# An antibody against a DUF2188 protein

The surface we are covering has a helix carrying charged side chains, a short loop with a tryptophan just beyond it, and a second helix nearby. It belongs to a DUF2188 domain-containing protein from Nitrobacteraceae, of which our sequence may be one domain.

The target: MSDRPTWYVSYESNGEPKFDGDDGKFARATRTFIDESEAKRFAREIVDKGWSASAGTLNPHTPKRVIAGAKIPEWLDGPS

The starting antibody Fv: VH: QVQLTESGPGLVAPSQSLSITCTVSGFSLTSYAVHWVRQPPGKGLEWLVVIYVNGSSEYNSALKSRLSISKDNSKSQVFLKMNSLQTDDTAMYYCARANSMDYWGQGTTLTVSS VL: DIELTQSPATLSVTPGDSVSLSCRASQSVGTFLHWYQQKSHESPRLLIKYADLLESGIPSRFSGSGSGTDFTLSINSVETEDFGMYFCQQSYSTPFTFGGGTKLEIK

Co-folded model of the target and the binder:
Amino acid sequence: MSDRPTWYVSYESNGEPKFDGDDGKFARATRTFIDESEAKRFAREIVDKGWSASAGTLNPHTPKRVIAGAKIPEWLDGPS
Amino acid sequence: QVQLTESGPGLVAPSQSLSITCTVSGFSLTSYAVHWVRQPPGKGLEWLVVIYVNGSSEYNSALKSRLSISKDNSKSQVFLKMNSLQTDDTAMYYCARANSMDYWGQGTTLTVSS
Amino acid sequence: DIELTQSPATLSVTPGDSVSLSCRASQSVGTFLHWYQQKSHESPRLLIKYADLLESGIPSRFSGSGSGTDFTLSINSVETEDFGMYFCQQSYSTPFTFGGGTKLEIK
Repeated sequence: MSDRPTWYVSYESNGEPKFDGDDGKFARATRTFIDESEAKRFAREIVDKGWSASAGTLNPHTPKRVIAGAKIPEWLDGPS
Repeated sequence: QVQLTESGPGLVAPSQSLSITCTVSGFSLTSYAVHWVRQPPGKGLEWLVVIYVNGSSEYNSALKSRLSISKDNSKSQVFLKMNSLQTDDTAMYYCARANSMDYWGQGTTLTVSS
Repeated sequence: DIELTQSPATLSVTPGDSVSLSCRASQSVGTFLHWYQQKSHESPRLLIKYADLLESGIPSRFSGSGSGTDFTLSINSVETEDFGMYFCQQSYSTPFTFGGGTKLEIK
């Protein structure tokens, strides 16, 4: 049993068009990861595409971390 | 099959405006940001502007007063406008996908000359 | 603005040589540094993204390293099709500036 927190990445983009002429709408999604490095790998792909992202931890037995969108570049380059 | 294609006027007089279009295929403008970059003849690359998936944009501050960007997701088109053209705006203009700019168009030449 | 300085400006080599190209940033860009090749009359082509990630379809003789302010593009055993211009670019903060380029030419 691991004491390591579950990580999440939450992100927004325009949604995929559903029909011709539809410009899409915001998609809001969250993915969870077993560790920070997997969350960072995913967040880097999201940021590369030009989507906005935020991240953090989900575990009541560890200190919560919340990484706002403006802090994502710093978080991506930090130690895991 | 990812493609970006720039189209523009070619030759423009000084003080006029530039309007160029990037038409994309093989991906959706609801999935990737698009950048504009220019290259004067025989010189390096200058980043101009990005339009993000959600429609927000960021401009090169040196050119911000003269640039505007917009897009039409349903037409797969990104539009760049530049006002008050001068001869040193003569360059190849490219659009490129994603922040790593993994795909580039072939470019469109703008010549600013009287 | 973050300034990227590439060195050397020109690098003359014989096919088969191994080379390293330098890109130095005026302040940290973390790993948000990309490398492009541009041949005469062509659009730039992405080689390496995020300092060390080889783009799909790019030969494995290309590799990247570095973080923060000092970055290197390495070409192991240069081939004749590798001659041309090489640019670095940062995507850490706008404007997403490019380096001035290194010309790789045949000796």

Numbering runs sequentially along each chain. Antibody residues are labelled heavy or light, and unlabelled ones are the target's. All structures are computed, and every binding verdict is a prediction drawn from them, not a measurement. Each design modifies the template, our best sequence so far.

## The stretch from K49 to W51

We begin with heavy A33->L and light Y92->L. The alanine shares a backbone hydrogen bond with K49, and the tyrosine rests on P73. The predicted consequence for complex formation is a gain, so this becomes the template.

Heavy L33 keeps the bond and adds side-chain contact with K49 and G50. Light L92 only grazes P73, and heavy Y52 and V53 lose some contacts. Leucine filling space beside K49 is a plausible explanation, though we cannot separate the two changes.

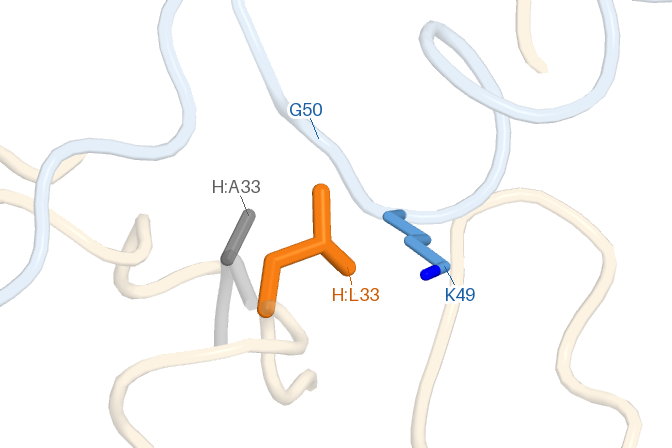
Heavy A33->L beside K49 and G50, with the old side chain gray, the new one orange and target residues blue. Dashes in these pictures mark polar contacts in a single prediction; a bond that most other predictions lack is treated as absent in the text.

Next come heavy S31->D and heavy V53->P. The serine's backbone bonds to W51, and the valine touches N14. The computed verdict is favorable, and both enter the template.

Heavy D31 keeps the backbone bond and leans on W51. Heavy P53 settles against G50 and W51, and heavy Y52 regains G50. The pair seems to fit this loop more closely, perhaps helped by proline's rigidity.

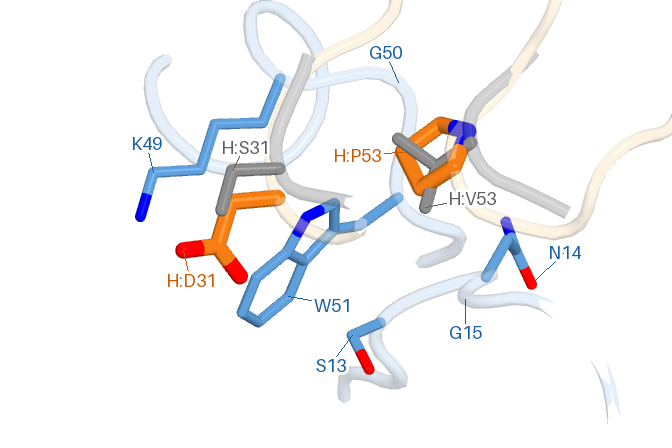
Heavy V53->P and S31->D near N14, K49, G50 and W51.

## Position 32 in each chain

Now take heavy D31->S with light F32->L. The aspartate sits against W51, while the phenylalanine reaches V47, P73 and L76. As far as predicted binding goes, the pair is strongly detrimental.

Heavy S31 retains only the backbone bond. Light L32 just brushes P73, and neighboring light-chain contacts with R44, P73 and D77 disappear. Leucine probably cannot span the hydrophobic patch between the helices as the ring does, although the serine may contribute to the loss.

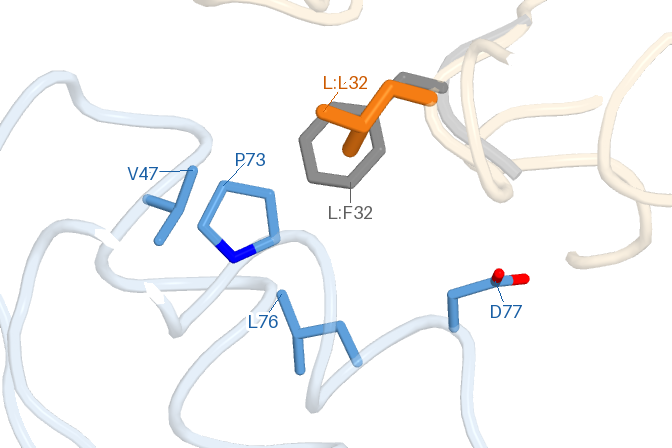
Light F32->L with V47, P73, L76 and D77.

Heavy Y32->D replaces a ring lying against K49. The predicted call is reduced binding.

The aspartate does form a salt bridge with K49. But an exposed charge pair competes with water, and it apparently fails to repay the loss of a ring against the lysine's long hydrocarbon stem.

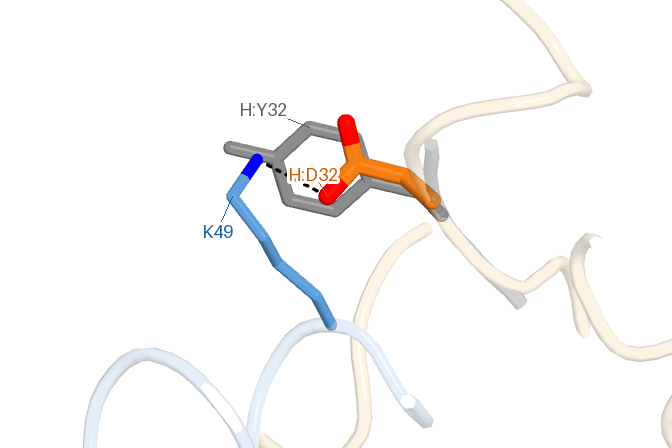
Heavy Y32->D next to K49.

## Around D48

Here we combine heavy G55->R and light Y50->I. The glycine skims N14, while the tyrosine contacts R44 and D48 and hydrogen bonds to the latter. For complex formation, the model predicts a loss.

Heavy R55 hardly reaches D20. Light I50 keeps R44 but gives up D48, and light F32 slips off V47. The likelier cause is the missing tyrosine, which offers both a broad face and a hydroxyl, though it is not tested alone.

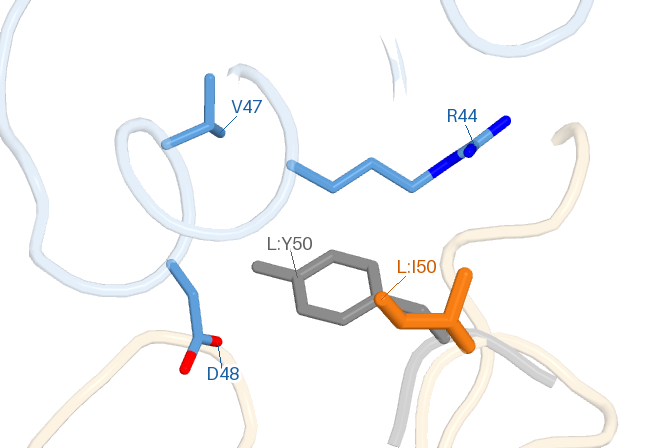
Light Y50->I with R44, V47 and D48.

The next design pairs heavy N99->G with light F32->L. The asparagine lies against D48 and bonds to it backbone to backbone, and the phenylalanine covers V47, P73 and L76. The predicted verdict is very unfavorable.

Heavy G99 still bonds to D48 but has no side chain to lay against it. Light L32 holds only P73. Both designs containing this leucine fall sharply, which points toward the ring's importance without isolating it.

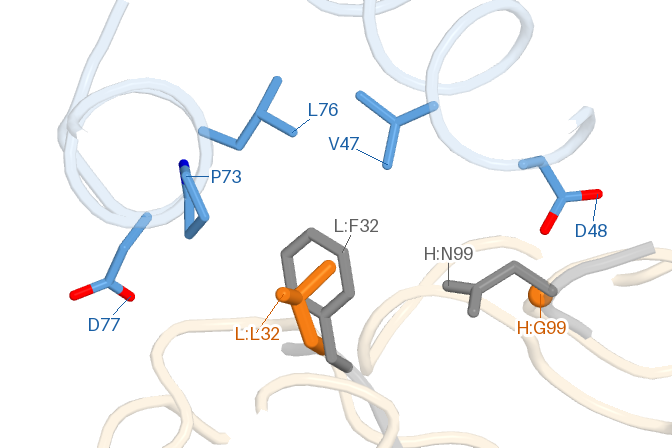
Light F32->L and heavy N99->G with V47, D48, P73, L76 and D77.

Consider heavy N99->T with heavy S100->L. Both original residues hydrogen bond to D48, the serine through backbone and side chain. For modelled binding, this is severely detrimental.

The complex cannot be placed reliably, so we have no new contacts to read. Branched side chains may crowd a loop that approaches D48 closely.

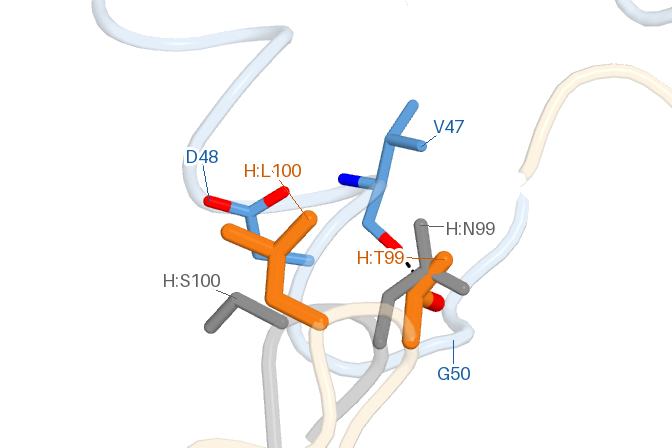
Heavy N99->T and S100->L with V47, D48 and G50.

## The helix from P73 to D77

Light G30->Y changes a glycine that scarcely meets D77. The prediction is enhanced binding, and the tyrosine joins the template.

Its ring lies across P73, E74 and D77. Light L53 now meets R44, and light S67, in the framework, bonds to D77 as light T31 loses its bonds there. Covering more of this helix likely explains the gain, which belongs to this single change.

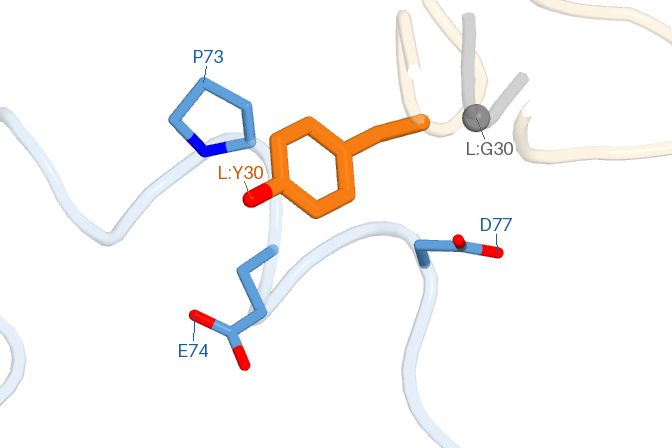
Light G30->Y with P73, E74 and D77.

We follow with heavy D31->G and light Y30->S. In this template the aspartate only brushes K49 and W51, while the tyrosine covers P73, E74 and D77. The expected effect on complex formation is a loss.

Heavy G31 remains just as marginal. Light S30 bonds to the backbone of P73 but surrenders the broad contact, and light L53 leaves R44. The hydrogen bond seems a poor exchange for the ring.

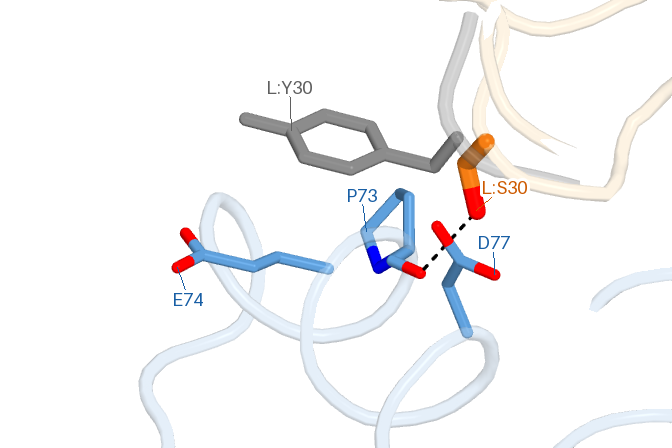
Light Y30->S with P73, E74 and D77.

## The heavy loops over G50 and W51

Now look at heavy T30->R and heavy Y52->W. The threonine grazes N14 and W51, and the tyrosine rests on G50. The computed verdict is neutral, so we keep the template.

Heavy R30 only skirts S13, G15 and E16. Heavy W52 still covers G50, while heavy P53 loses W51. The added bulk appears to find nothing more to hold.

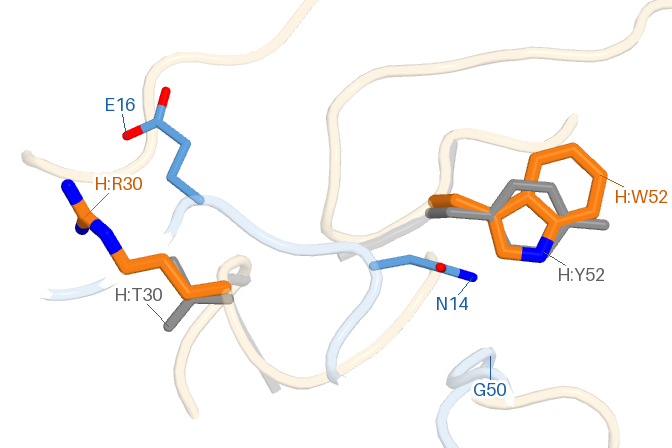
Heavy T30->R and Y52->W with N14, E16 and G50.

Heavy D31->N removes the charge from a residue in faint contact with K49 and W51. As far as predicted binding goes, it makes little difference, and the template stands.

The asparagine rests against W51. Since it has nearly the same shape as aspartate, we can infer that the charge matters little here.

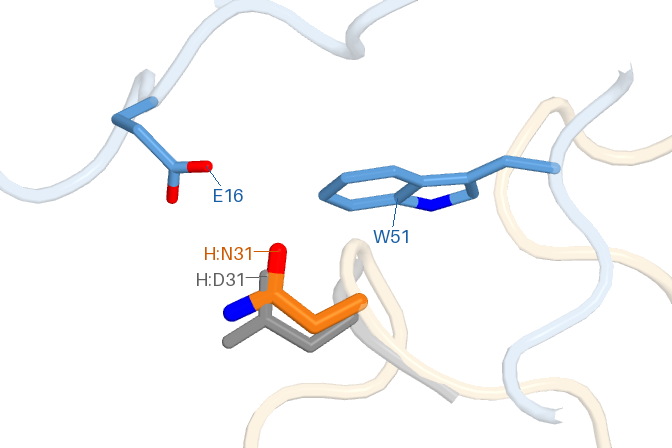
Heavy D31->N with E16 and W51.

Then we try heavy L33->Y with light Y30->F. The leucine fits against K49 and G50, and the tyrosine against P73, E74 and D77. The predicted call is weaker binding.

Both replacements keep the same partners, and the backbone bond to K49 survives, so the contacts do not explain the result. Either the extra heavy-chain bulk or the missing light-chain hydroxyl could be responsible.

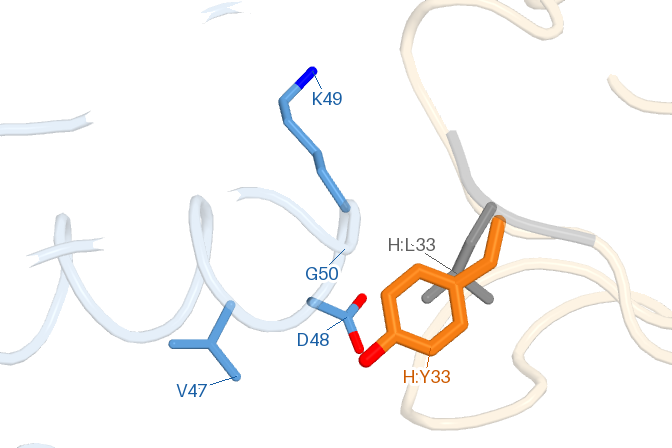
Heavy L33->Y with V47, D48, K49 and G50.

## The third heavy loop against D48

Heavy S100->L now appears alone, replacing the serine whose backbone and hydroxyl bond to D48. The modelled consequence for the complex is a large loss.

Leucine keeps the backbone bond and presses against D48. Light Y50 trades its bond to D48 for one to the backbone of R44, and heavy P53 lifts off G50 and W51. This suggests a side chain that disturbs the fit well beyond its own position.

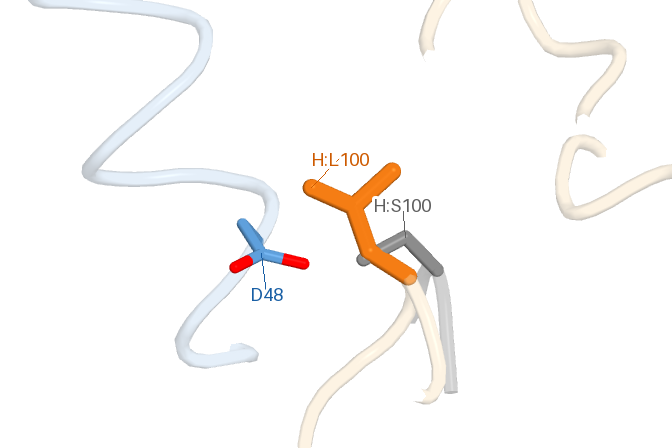
Heavy S100->L beside D48.

Heavy S100->A takes away that same hydroxyl bond to D48. Here the predicted verdict is neutral, and the template keeps its serine.

Alanine preserves the backbone bond, and the surrounding contacts hold. The hydroxyl therefore looks dispensable, and leucine's problem is probably its size.

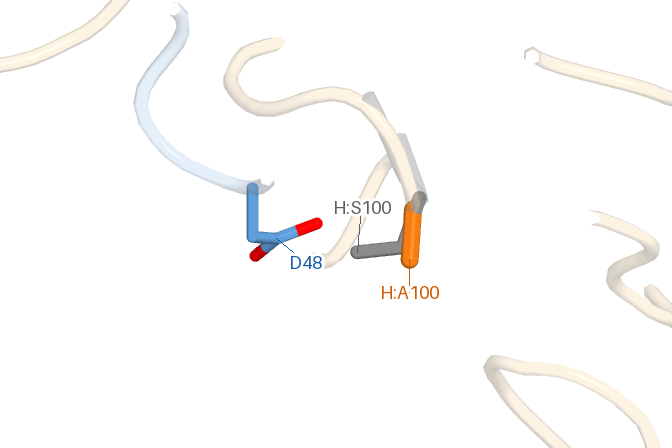
Heavy S100->A beside D48.

## The flanks at W51 and P73

Take heavy P53->A with light Y30->S. The proline touches G50 and W51, and the tyrosine spans P73, E74 and D77. For predicted binding, the combination is detrimental.

Heavy A53 retains only a trace of contact with W51. Light S30 touches and bonds to P73 alone, while light Y50 and L53 lose R44. Both flanks give up coverage, so either may account for the decline.

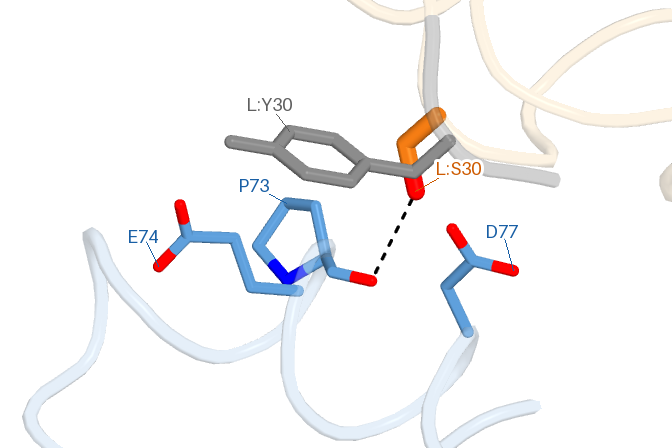
Light Y30->S with P73, E74 and D77.

## What this target wants

The best design is the template completed by light G30->Y, which also carries heavy S31->D, A33->L and V53->P, and light Y92->L. It is predicted to bind far better than the start, with a confidently modelled interface.

Its sequence: VH: QVQLTESGPGLVAPSQSLSITCTVSGFSLTDYLVHWVRQPPGKGLEWLVVIYPNGSSEYNSALKSRLSISKDNSKSQVFLKMNSLQTDDTAMYYCARANSMDYWGQGTTLTVSS VL: DIELTQSPATLSVTPGDSVSLSCRASQSVYTFLHWYQQKSHESPRLLIKYADLLESGIPSRFSGSGSGTDFTLSINSVETEDFGMYFCQQSLSTPFTFGGGTKLEIK

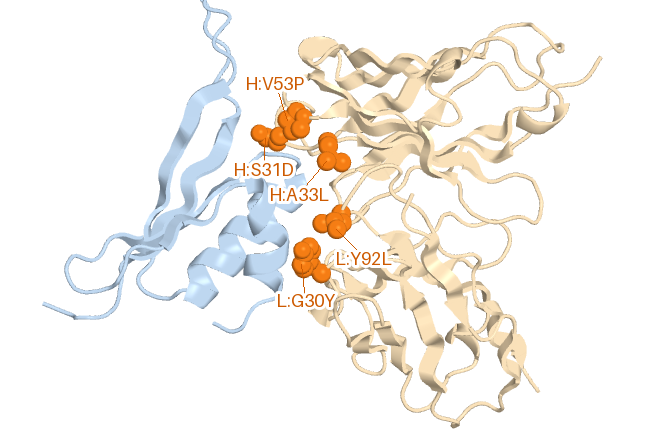
The final complex, with the target pale blue, the antibody pale orange and side chains that differ from the start as orange spheres.

The predictions favor a close fit around D48 and K49, secured by backbone bonds from heavy N99, S100 and L33. Heavy position 100 should stay small, either serine or alanine.

Around that center they favor aromatic rings: heavy Y32 against K49, light Y30 across P73, E74 and D77, and, on evidence from paired changes, light F32 between the helices and light Y50 at R44 and D48. Leucine at heavy 33 and proline at heavy 53 appear to suit the stretch from K49 to W51, while heavy 31 accepts aspartate or asparagine.

They argue against bulk at heavy 100 and against trading those rings for smaller side chains, even when the trade offers a salt bridge or a hydrogen bond.